# Minibinder mutations against an anti-sigma factor antagonist

The target is the anti-sigma factor antagonist from Rhodospirillales.

Target sequence: MHTHLESFSDSLVVTLSGRLTFAENGAFRQVVEDLAGSDRLAVVVDLGGLDFMDSAGMGLLLVARDVVAARGGHVSLRAAQGQVARMLRLAKFGDFFTLDFECAQV

Starting binder: SFLKEALEFIFKRAATPEELEEIAENIDFLLQSDDEDDRKAGKKHLKFLADFLEDEAEKNGNDAIKDLLKVVKKKLAALD

Backbone model:
């Protein structure tokens, strides 16, 4: 998993690429710390570079959401596609995040 | 633990037999990975899915859930 964080005047964008799985828990801890330390209320997690995510990886996204929510922020998920988008819809993650990507038709 | 709680939460969200079958297919992808850590994670996911399906089969008696549980248990046995 590769990560990139970029702060803008009104938002923080976290770009994830590769795979988000349980094996990435250690690397994702740094992302969580960076999210907790930001003063940006609008957080965007860009998933367009992910080609695979497991159920534990979805749990890591929920940790990130909780950390941002604890400081009054909000998280949107952007650009998810393929298997990653399917998993997010299957677990109904629209209840926890703003989803900003098109669902692939059947 | 974090893994158990996270997985139970996700499985509960995807409660239909068809959605749980998609989760099982996602786990198969981990089990077939060239990465040993992925295969270990896949085995853990599969164990927790079996536990979840066992509870669901007891509550509802759904035949599709029972059939999926049987498949998942067979896969677990083959890994040992």

All structures and binding effects here are a model's presumably reasonable guesses, not measurements.

## Lys44Thr and His45Gln

Both positions are in binder helix 3. Lys44 has no consistent target contact, and His45 grazes target Asp54, Ser55 and Ala56. The predicted call is that this candidate enhances binding, so both mutations carry forward.

Gln45 hydrogen-bonds to target Asp54, and binder Asn26 now packs against that aspartate too. Thr44 stays out of contact. An amide donor suits a carboxylate, making Gln45 the likelier contributor, though it isn't tested alone.

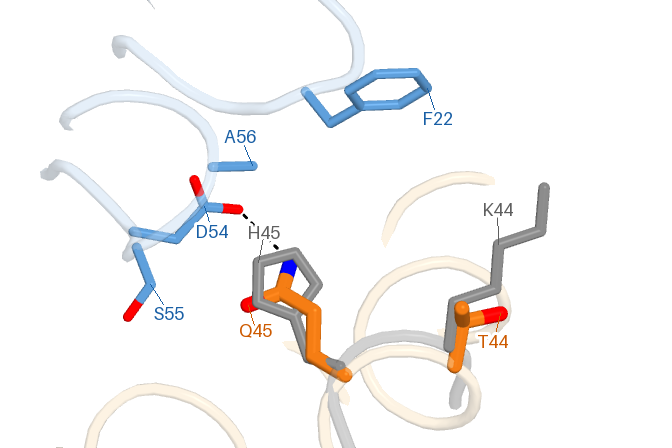
His45Gln and Lys44Thr by target Phe22, Asp54, Ser55 and Ala56, with old side chains gray, new ones orange and target residues blue. Here and below, any dashes link polar atoms that lie close in one sampled model; only those that persist from model to model count as bonds in the text.

## Ala6Arg, Glu22Ile, Phe29Tyr and Asp38Ile

Ala6 skims target Gly59, Glu22 rests on target Leu90, Phe29 lies against target Phe52, and Asp38 forms a salt bridge with target Arg19. Between this candidate and the best design so far, the prediction favors the latter by far.

Each replacement touches the same partner, but Ile38 cannot pair with arginine's charge. That may hurt, as may binder Phe2 losing target Leu60.

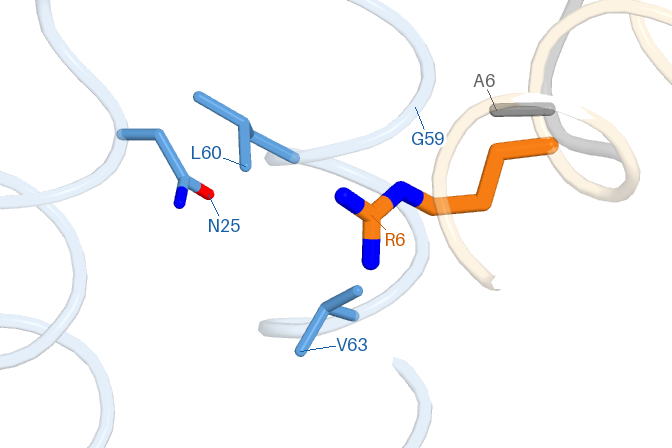
Ala6Arg near target Gly59, Leu60 and Val63.

## Ala14Val, Leu30Ile, Thr44Glu and Gln45His

Loop residue Ala14 touches target Leu90, Leu30 covers target Phe52 and Asp54, Thr44 is free, and Gln45 bonds to target Asp54. With these mutations installed, the binder is predicted to be far inferior.

Val14 adds target Ala91, Glu44 reaches target Phe22, and His45 bonds to target Ser55 instead. However, Ile30 loses target Asp54, and binder Arg13 and Asn26 lose hydrogen bonds to the target backbone. The extra packing apparently cannot replace those polar contacts.

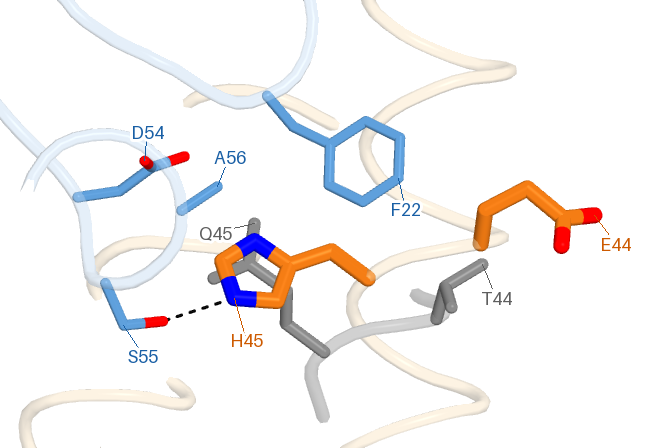
Gln45His and Thr44Glu by target Phe22, Asp54 and Ser55.

## Ala14Ile and Glu19Met

Ala14 and helix 2's Glu19 both touch target Leu90, and Glu19 also pairs with target Lys92. Relative to the best design so far, the modelled association weakens sharply.

Ile14 shifts to target Ala91, while Met19 meets target Met58 and Leu90 but gives up the salt bridge. Binder Arg13 and Asn26 again lose backbone bonds, suggesting that this pair disturbs its neighbors.

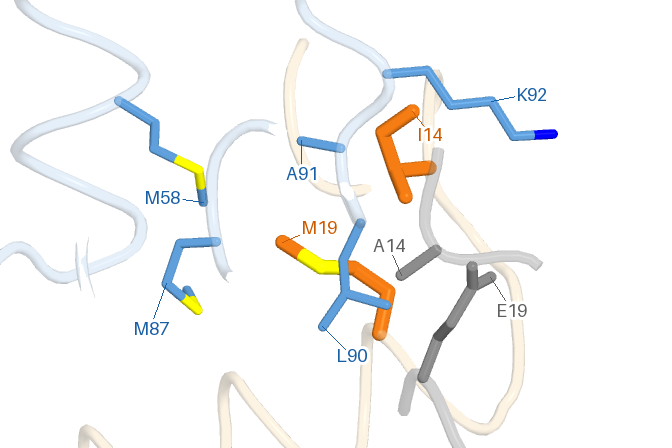
Glu19Met and Ala14Ile among target Met58, Leu90, Ala91 and Lys92.

## Leu3Tyr and Ile23Ser

Leu3 in helix 1 leans on target Phe22, and Ile23 in helix 2 on target Leu90. These mutations leave a much weaker predicted binder.

No reliable bound arrangement emerges. Plausibly, tyrosine is too bulky or serine too small and polar for these greasy contacts.

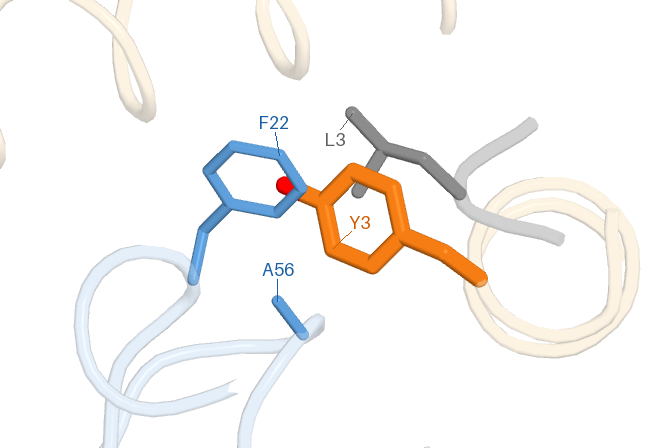
Leu3Tyr by target Phe22 and Ala56.

## Glu8Gln and Ala15Ser

Glu8 has no lasting target contact, and loop residue Ala15 only brushes target Lys92. With both changed, the binder's predicted hold stays about the same, and neither mutation is kept.

The contacts are unchanged, as you might expect for mild substitutions at the periphery.

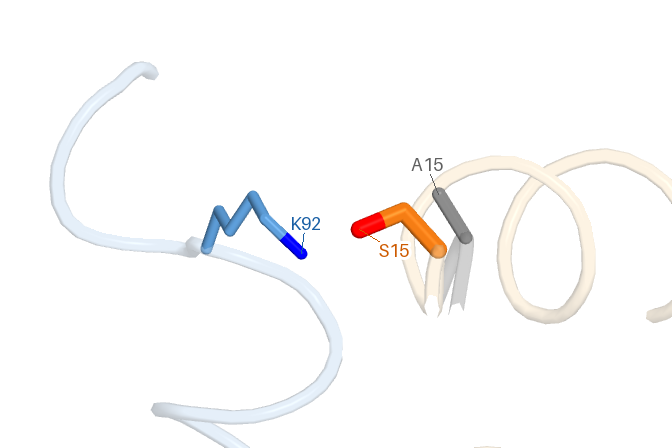
Ala15Ser near target Lys92.

## Leu7Ser and Phe29Val

Leu7 in helix 1 sits against target Ser55 and Ala56, and Phe29 in helix 2 against target Phe52. The predicted call is enhanced binding, and this becomes the best design so far.

Ser7 just grazes target Ser55, while Val29 keeps its partner. Binder Phe2 trades target Val63 for Ala56, binder Asp38 bonds to target Thr21, and binder Ala41 reaches target Phe22, although binder Glu19 loses its salt bridge. Smaller side chains may let the helices settle more comfortably.

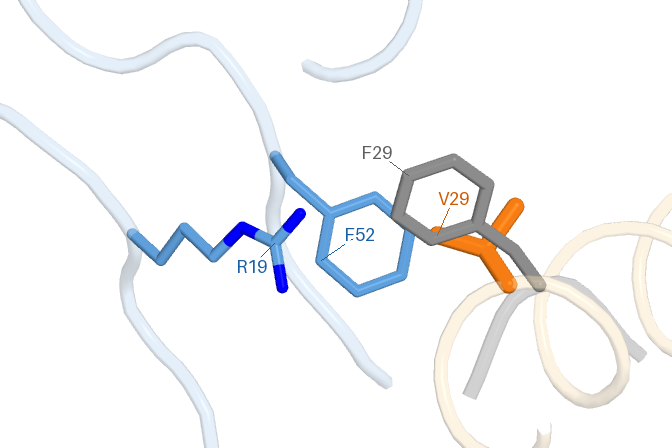
Phe29Val by target Arg19 and Phe52.

## Asn26Glu and Val29Ile

In helix 2, Asn26 now touches target Phe52 and Gln83, and Val29 shares that phenylalanine. The best design so far is predicted to outbind this candidate by a wide margin.

Glu26 bonds to target Gln83 and pairs with target Arg86 but leaves Phe52, which Ile29 retains. Binder Asp38 and Ala41 lose their recent gains. The longer side chain at 26 may pull the binder out of position.

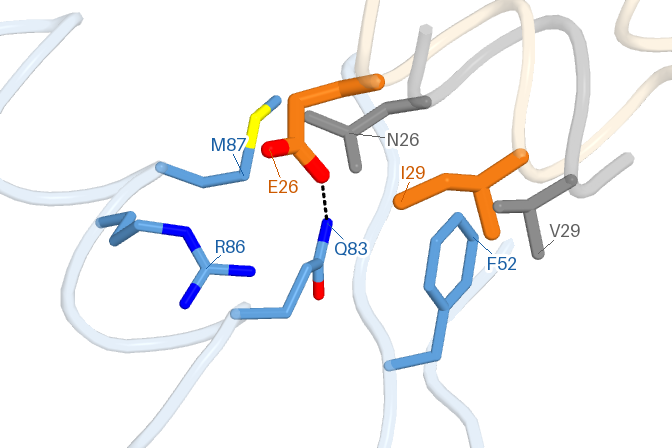
Asn26Glu and Val29Ile by target Phe52, Gln83, Arg86 and Met87.

## Leu3Ile, Ala6Gln, Asn26Gln and Val29Leu

On the target, Leu3 touches Phe22, Ala6 skims Ser55, Ala56 and Gly59, Asn26 meets Phe52 and Gln83, and Val29 meets Phe52. With these installed, the model expects a far poorer binder.

Ile3 and Leu29 keep their partners, and Gln6 presses on target Gly59. Gln26 leaves target Phe52 as glutamate did, hinting that length matters more than charge. Binder Phe2 also loses target Phe22, Ala56 and Gly59, perhaps displaced by Gln6.

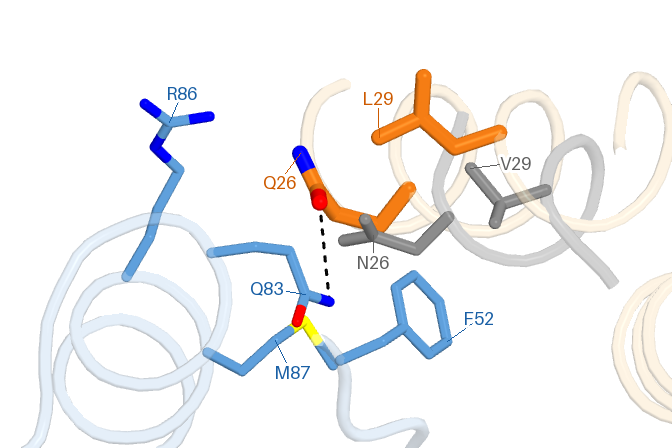
Asn26Gln and Val29Leu by target Phe52, Gln83 and Met87.

## Ala14Leu and Asp51Glu

Ala14 rests on target Leu90, while Asp51 in helix 3 has no stable target contact. The computed association is greatly weakened relative to the best design so far.

Leu14 keeps the same partner and Glu51 gains none. Binder Phe2 slips off target Phe22 and Ala56, but the local contacts don't explain why.

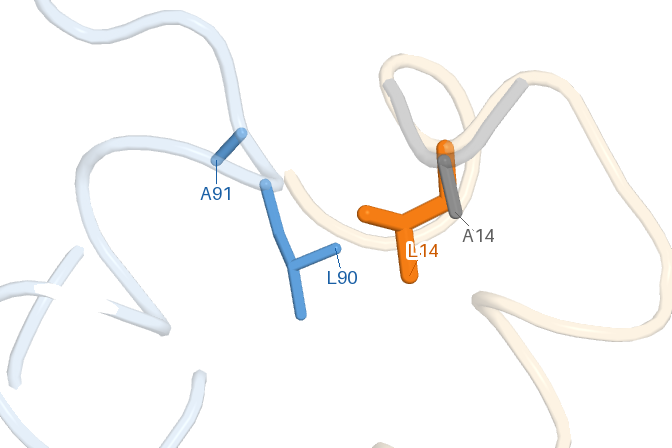
Ala14Leu by target Leu90 and Ala91.

## Ile23Met and Asp80Asn

Ile23 lies against target Leu90, and Asp80 ends the binder, out of contact. The pair makes for a much weaker binder in the prediction.

Met23 still reaches target Leu90, and Asn80 remains free. Binder Phe2 loses target Phe22, Ala56 and Gly59, so flexible methionine may position the helices less well than branched isoleucine.

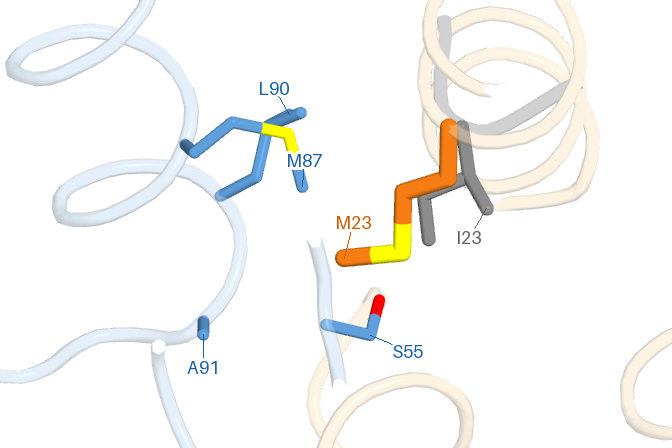
Ile23Met by target Met87, Leu90 and Ala91.

## Arg13Phe and Glu22Asp

Arg13 in helix 1 bonds to the backbone of target Ala91 and Lys92, pairs with target Asp95 and lies against target Phe96. Glu22 pairs with target Arg86 and touches target Leu90. With both replaced, the modelled hold loosens drastically.

The model cannot place this candidate confidently. Phenylalanine lacks arginine's charge and side-chain donors, and the shorter aspartate may fall short of its partners.

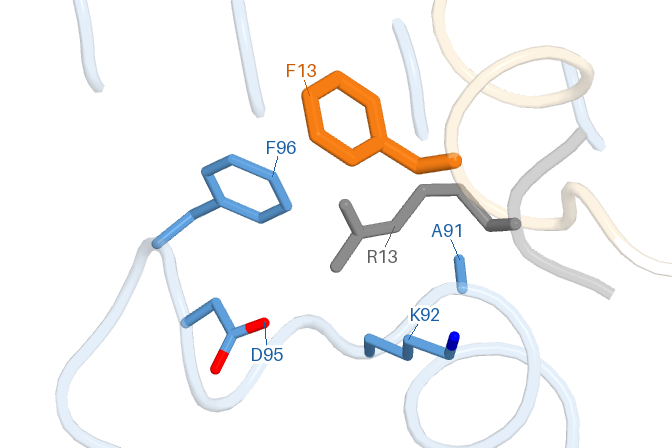
Arg13Phe by target Ala91, Lys92, Asp95 and Phe96.

## Ile10Phe, Phe11Leu, Glu22Val and Gln45Ala

On the target, Ile10 nestles against Ser55, Met58 and Phe93, Phe11 brushes Ser55, Glu22 meets Arg86 and Leu90, and Gln45 bonds to Asp54. The predicted call is greatly reduced binding.

There is no trustworthy pose to inspect. A ring may overfill Ile10's space, and Val22 and Ala45 cannot make the old polar contacts.

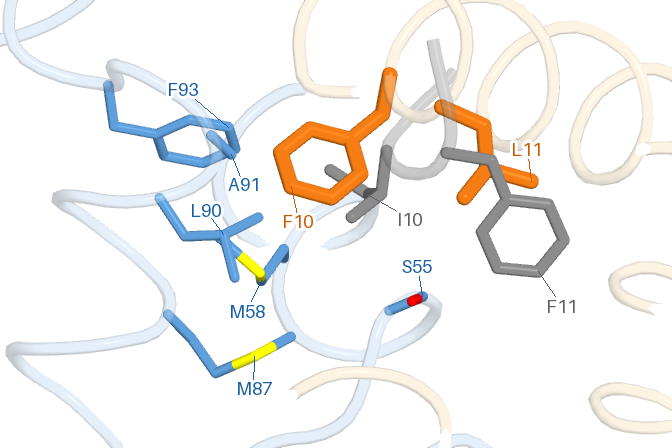
Ile10Phe and Phe11Leu, laid onto the earlier design's pose, near target Ser55, Met58 and Phe93.

## Ile23Met and Asp51Glu

Ile23 contacts target Leu90, and Asp51 has no regular partner. Of the two designs, the best so far is the better predicted binder.

Met23 retains target Leu90 and Glu51 stays free, while binder Asp38 loses its bond to target Thr21. The drop is smaller than with Ile23Met and Asp80Asn. Methionine is a suspect in both, but is never isolated.

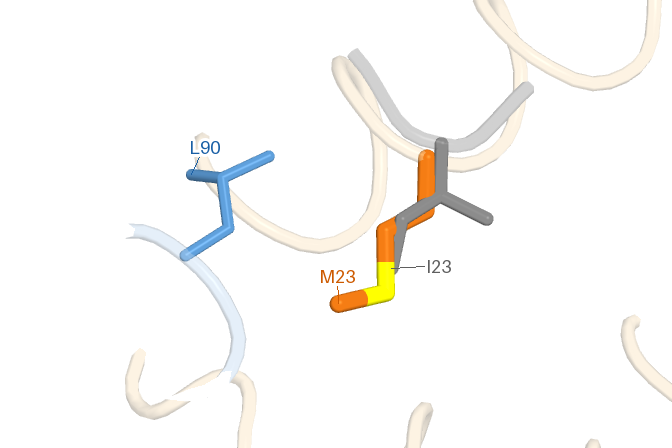
Ile23Met against target Leu90.

## Phe2Met and Asp35Ile

Phe2 in helix 1 covers target Phe22, Ala56, Gly59 and Leu60, while loop residue Asp35 grazes target Ala23. With these installed, the binder is expected to be inferior.

Met2 merely skims target Val63, and Ile35 loses contact. A broad ring probably covers this hydrophobic patch better than a thin chain.

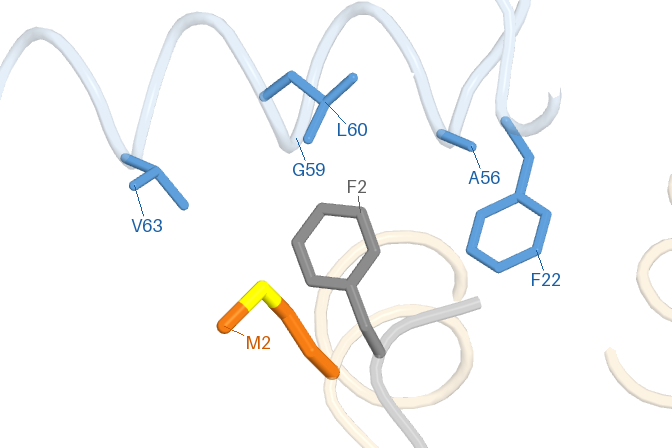
Phe2Met by target Phe22, Ala56, Gly59, Leu60 and Val63.

## Asn26His and Gln45Asn

Asn26 sits between target Phe52 and Gln83, and Gln45 bonds to target Asp54. Against the best design so far, the predicted association is much weaker.

Asn45 preserves the bond, but His26 swaps target Phe52 for Met87, and binder Ile23 loses target Leu90. Again, a larger residue at 26 seems to fit poorly.

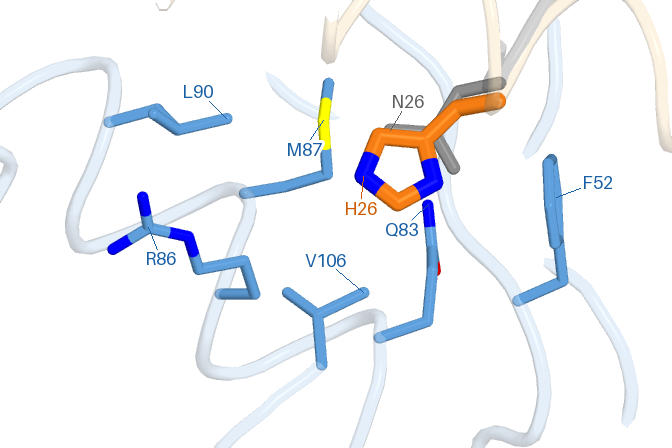
Asn26His by target Phe52, Gln83 and Met87.

## Phe11Tyr and Asn26Gln

Phe11 lightly touches target Ser55, and Asn26 contacts target Phe52 and Gln83. This combination leaves a far weaker computed binder.

Tyr11 behaves like phenylalanine, whereas Gln26 again abandons target Phe52 while bonding to Gln83. Binder Asp38 and Gln45 lose their bonds to target Thr21 and Asp54, which points toward the extra length at 26.

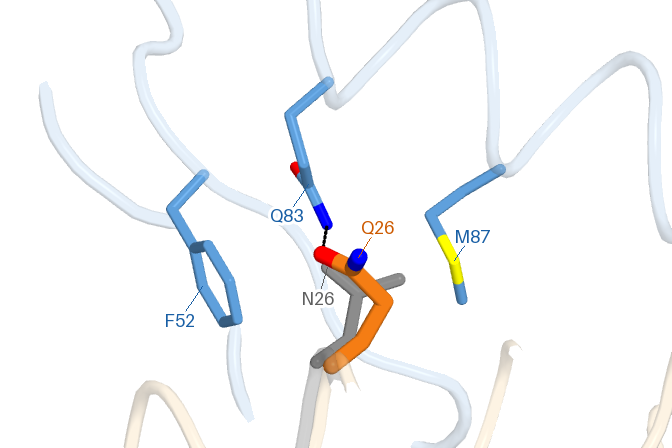
Asn26Gln by target Phe52, Gln83 and Met87.

## Ala14Leu, Pro17Ala, Asp28Ala and Ala41Asn

Ala14 touches target Leu90, and Ala41 in helix 3 touches target Phe22. Pro17 and Asp28 in helix 2 are out of contact. With these mutations present, the predicted hold tightens, and all four carry forward.

Leu14 and Asn41 keep their partners. Binder Phe2 trades target Ala56 for Val63, while binder Ile10 adds target Ala91 and binder Ile23 adds target Met87. The alanines may steady helix 2. Since Ala14Leu fared badly alongside Asp51Glu, its effect may depend on context, and no single mutation earns the credit.

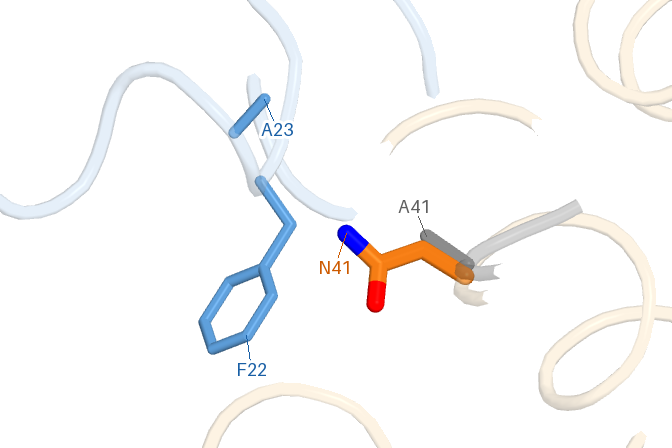
Ala41Asn by target Phe22 and Ala23.

## Leu3Met, Phe9Lys, Arg13Lys and Glu19Ser

On the target, Leu3 touches Phe22, Phe9 covers Leu62 and Phe96, Arg13 ties into Ala91, Lys92, Asp95 and Phe96, and Glu19 rests on Leu90. The predicted call is a steep reduction in binding.

No convincing complex forms. Lys9 would put charge on a hydrophobic patch, and Lys13 probably cannot reproduce arginine's spread of hydrogen bonds.

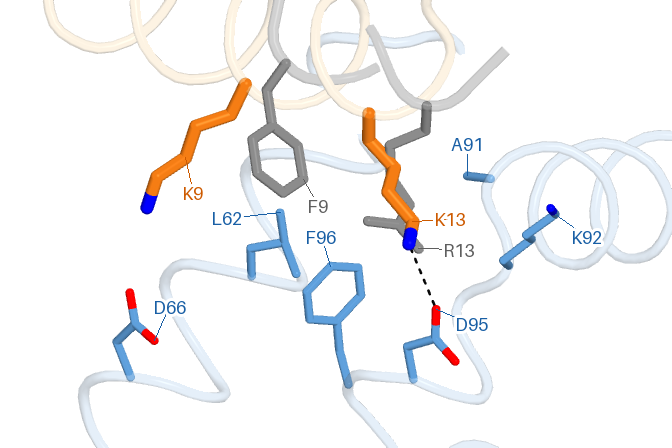
Arg13Lys and Phe9Lys by target Leu62, Lys92, Asp95 and Phe96.

## What the predictions favor

The best design overall carries Leu7Ser, Ala14Leu, Pro17Ala, Asp28Ala, Phe29Val, Ala41Asn, Lys44Thr and His45Gln. Its modelled interface is confident, and its predicted binding is far better than the starting binder's.

Final binder: SFLKEASEFIFKRLATAEELEEIAENIAVLLQSDDEDDRKNGKTQLKFLADFLEDEAEKNGNDAIKDLLKVVKKKLAALD

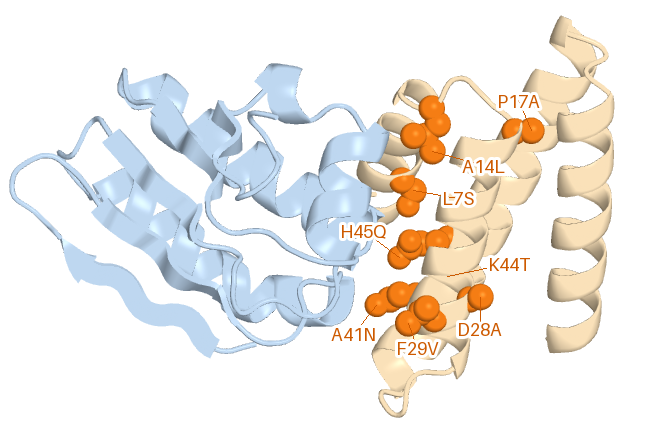
The final complex, with the target pale blue, the binder pale orange and side chains that differ from the start as orange spheres.

Because mutations come in groups, these preferences are inferences. The predictions favor a hydrophobic face on binder helix 1: an aromatic ring at 2 over target Phe22, Gly59 and Leu60, leucine at 3, phenylalanine at 9 against target Leu62 and Phe96, and isoleucine at 10 against target Met58 and Phe93. Binder Ile23 supplies branched packing on target Met87 and Leu90, with Val29 and Leu30 on target Phe52. Small residues suit binder positions 7 and 29.

The favored polar anchors are binder Arg13 for target Asp95 and the nearby backbone, compact Asn26 for the backbone of target Met53, Asp38 for target Arg19 and Thr21, and Gln45 for target Asp54.

The predictions argue against enlarging binder positions 6 and 26, replacing Arg13, Glu22 or Ile23, putting charge on the hydrophobic face, and gaining contacts at the expense of existing hydrogen bonds.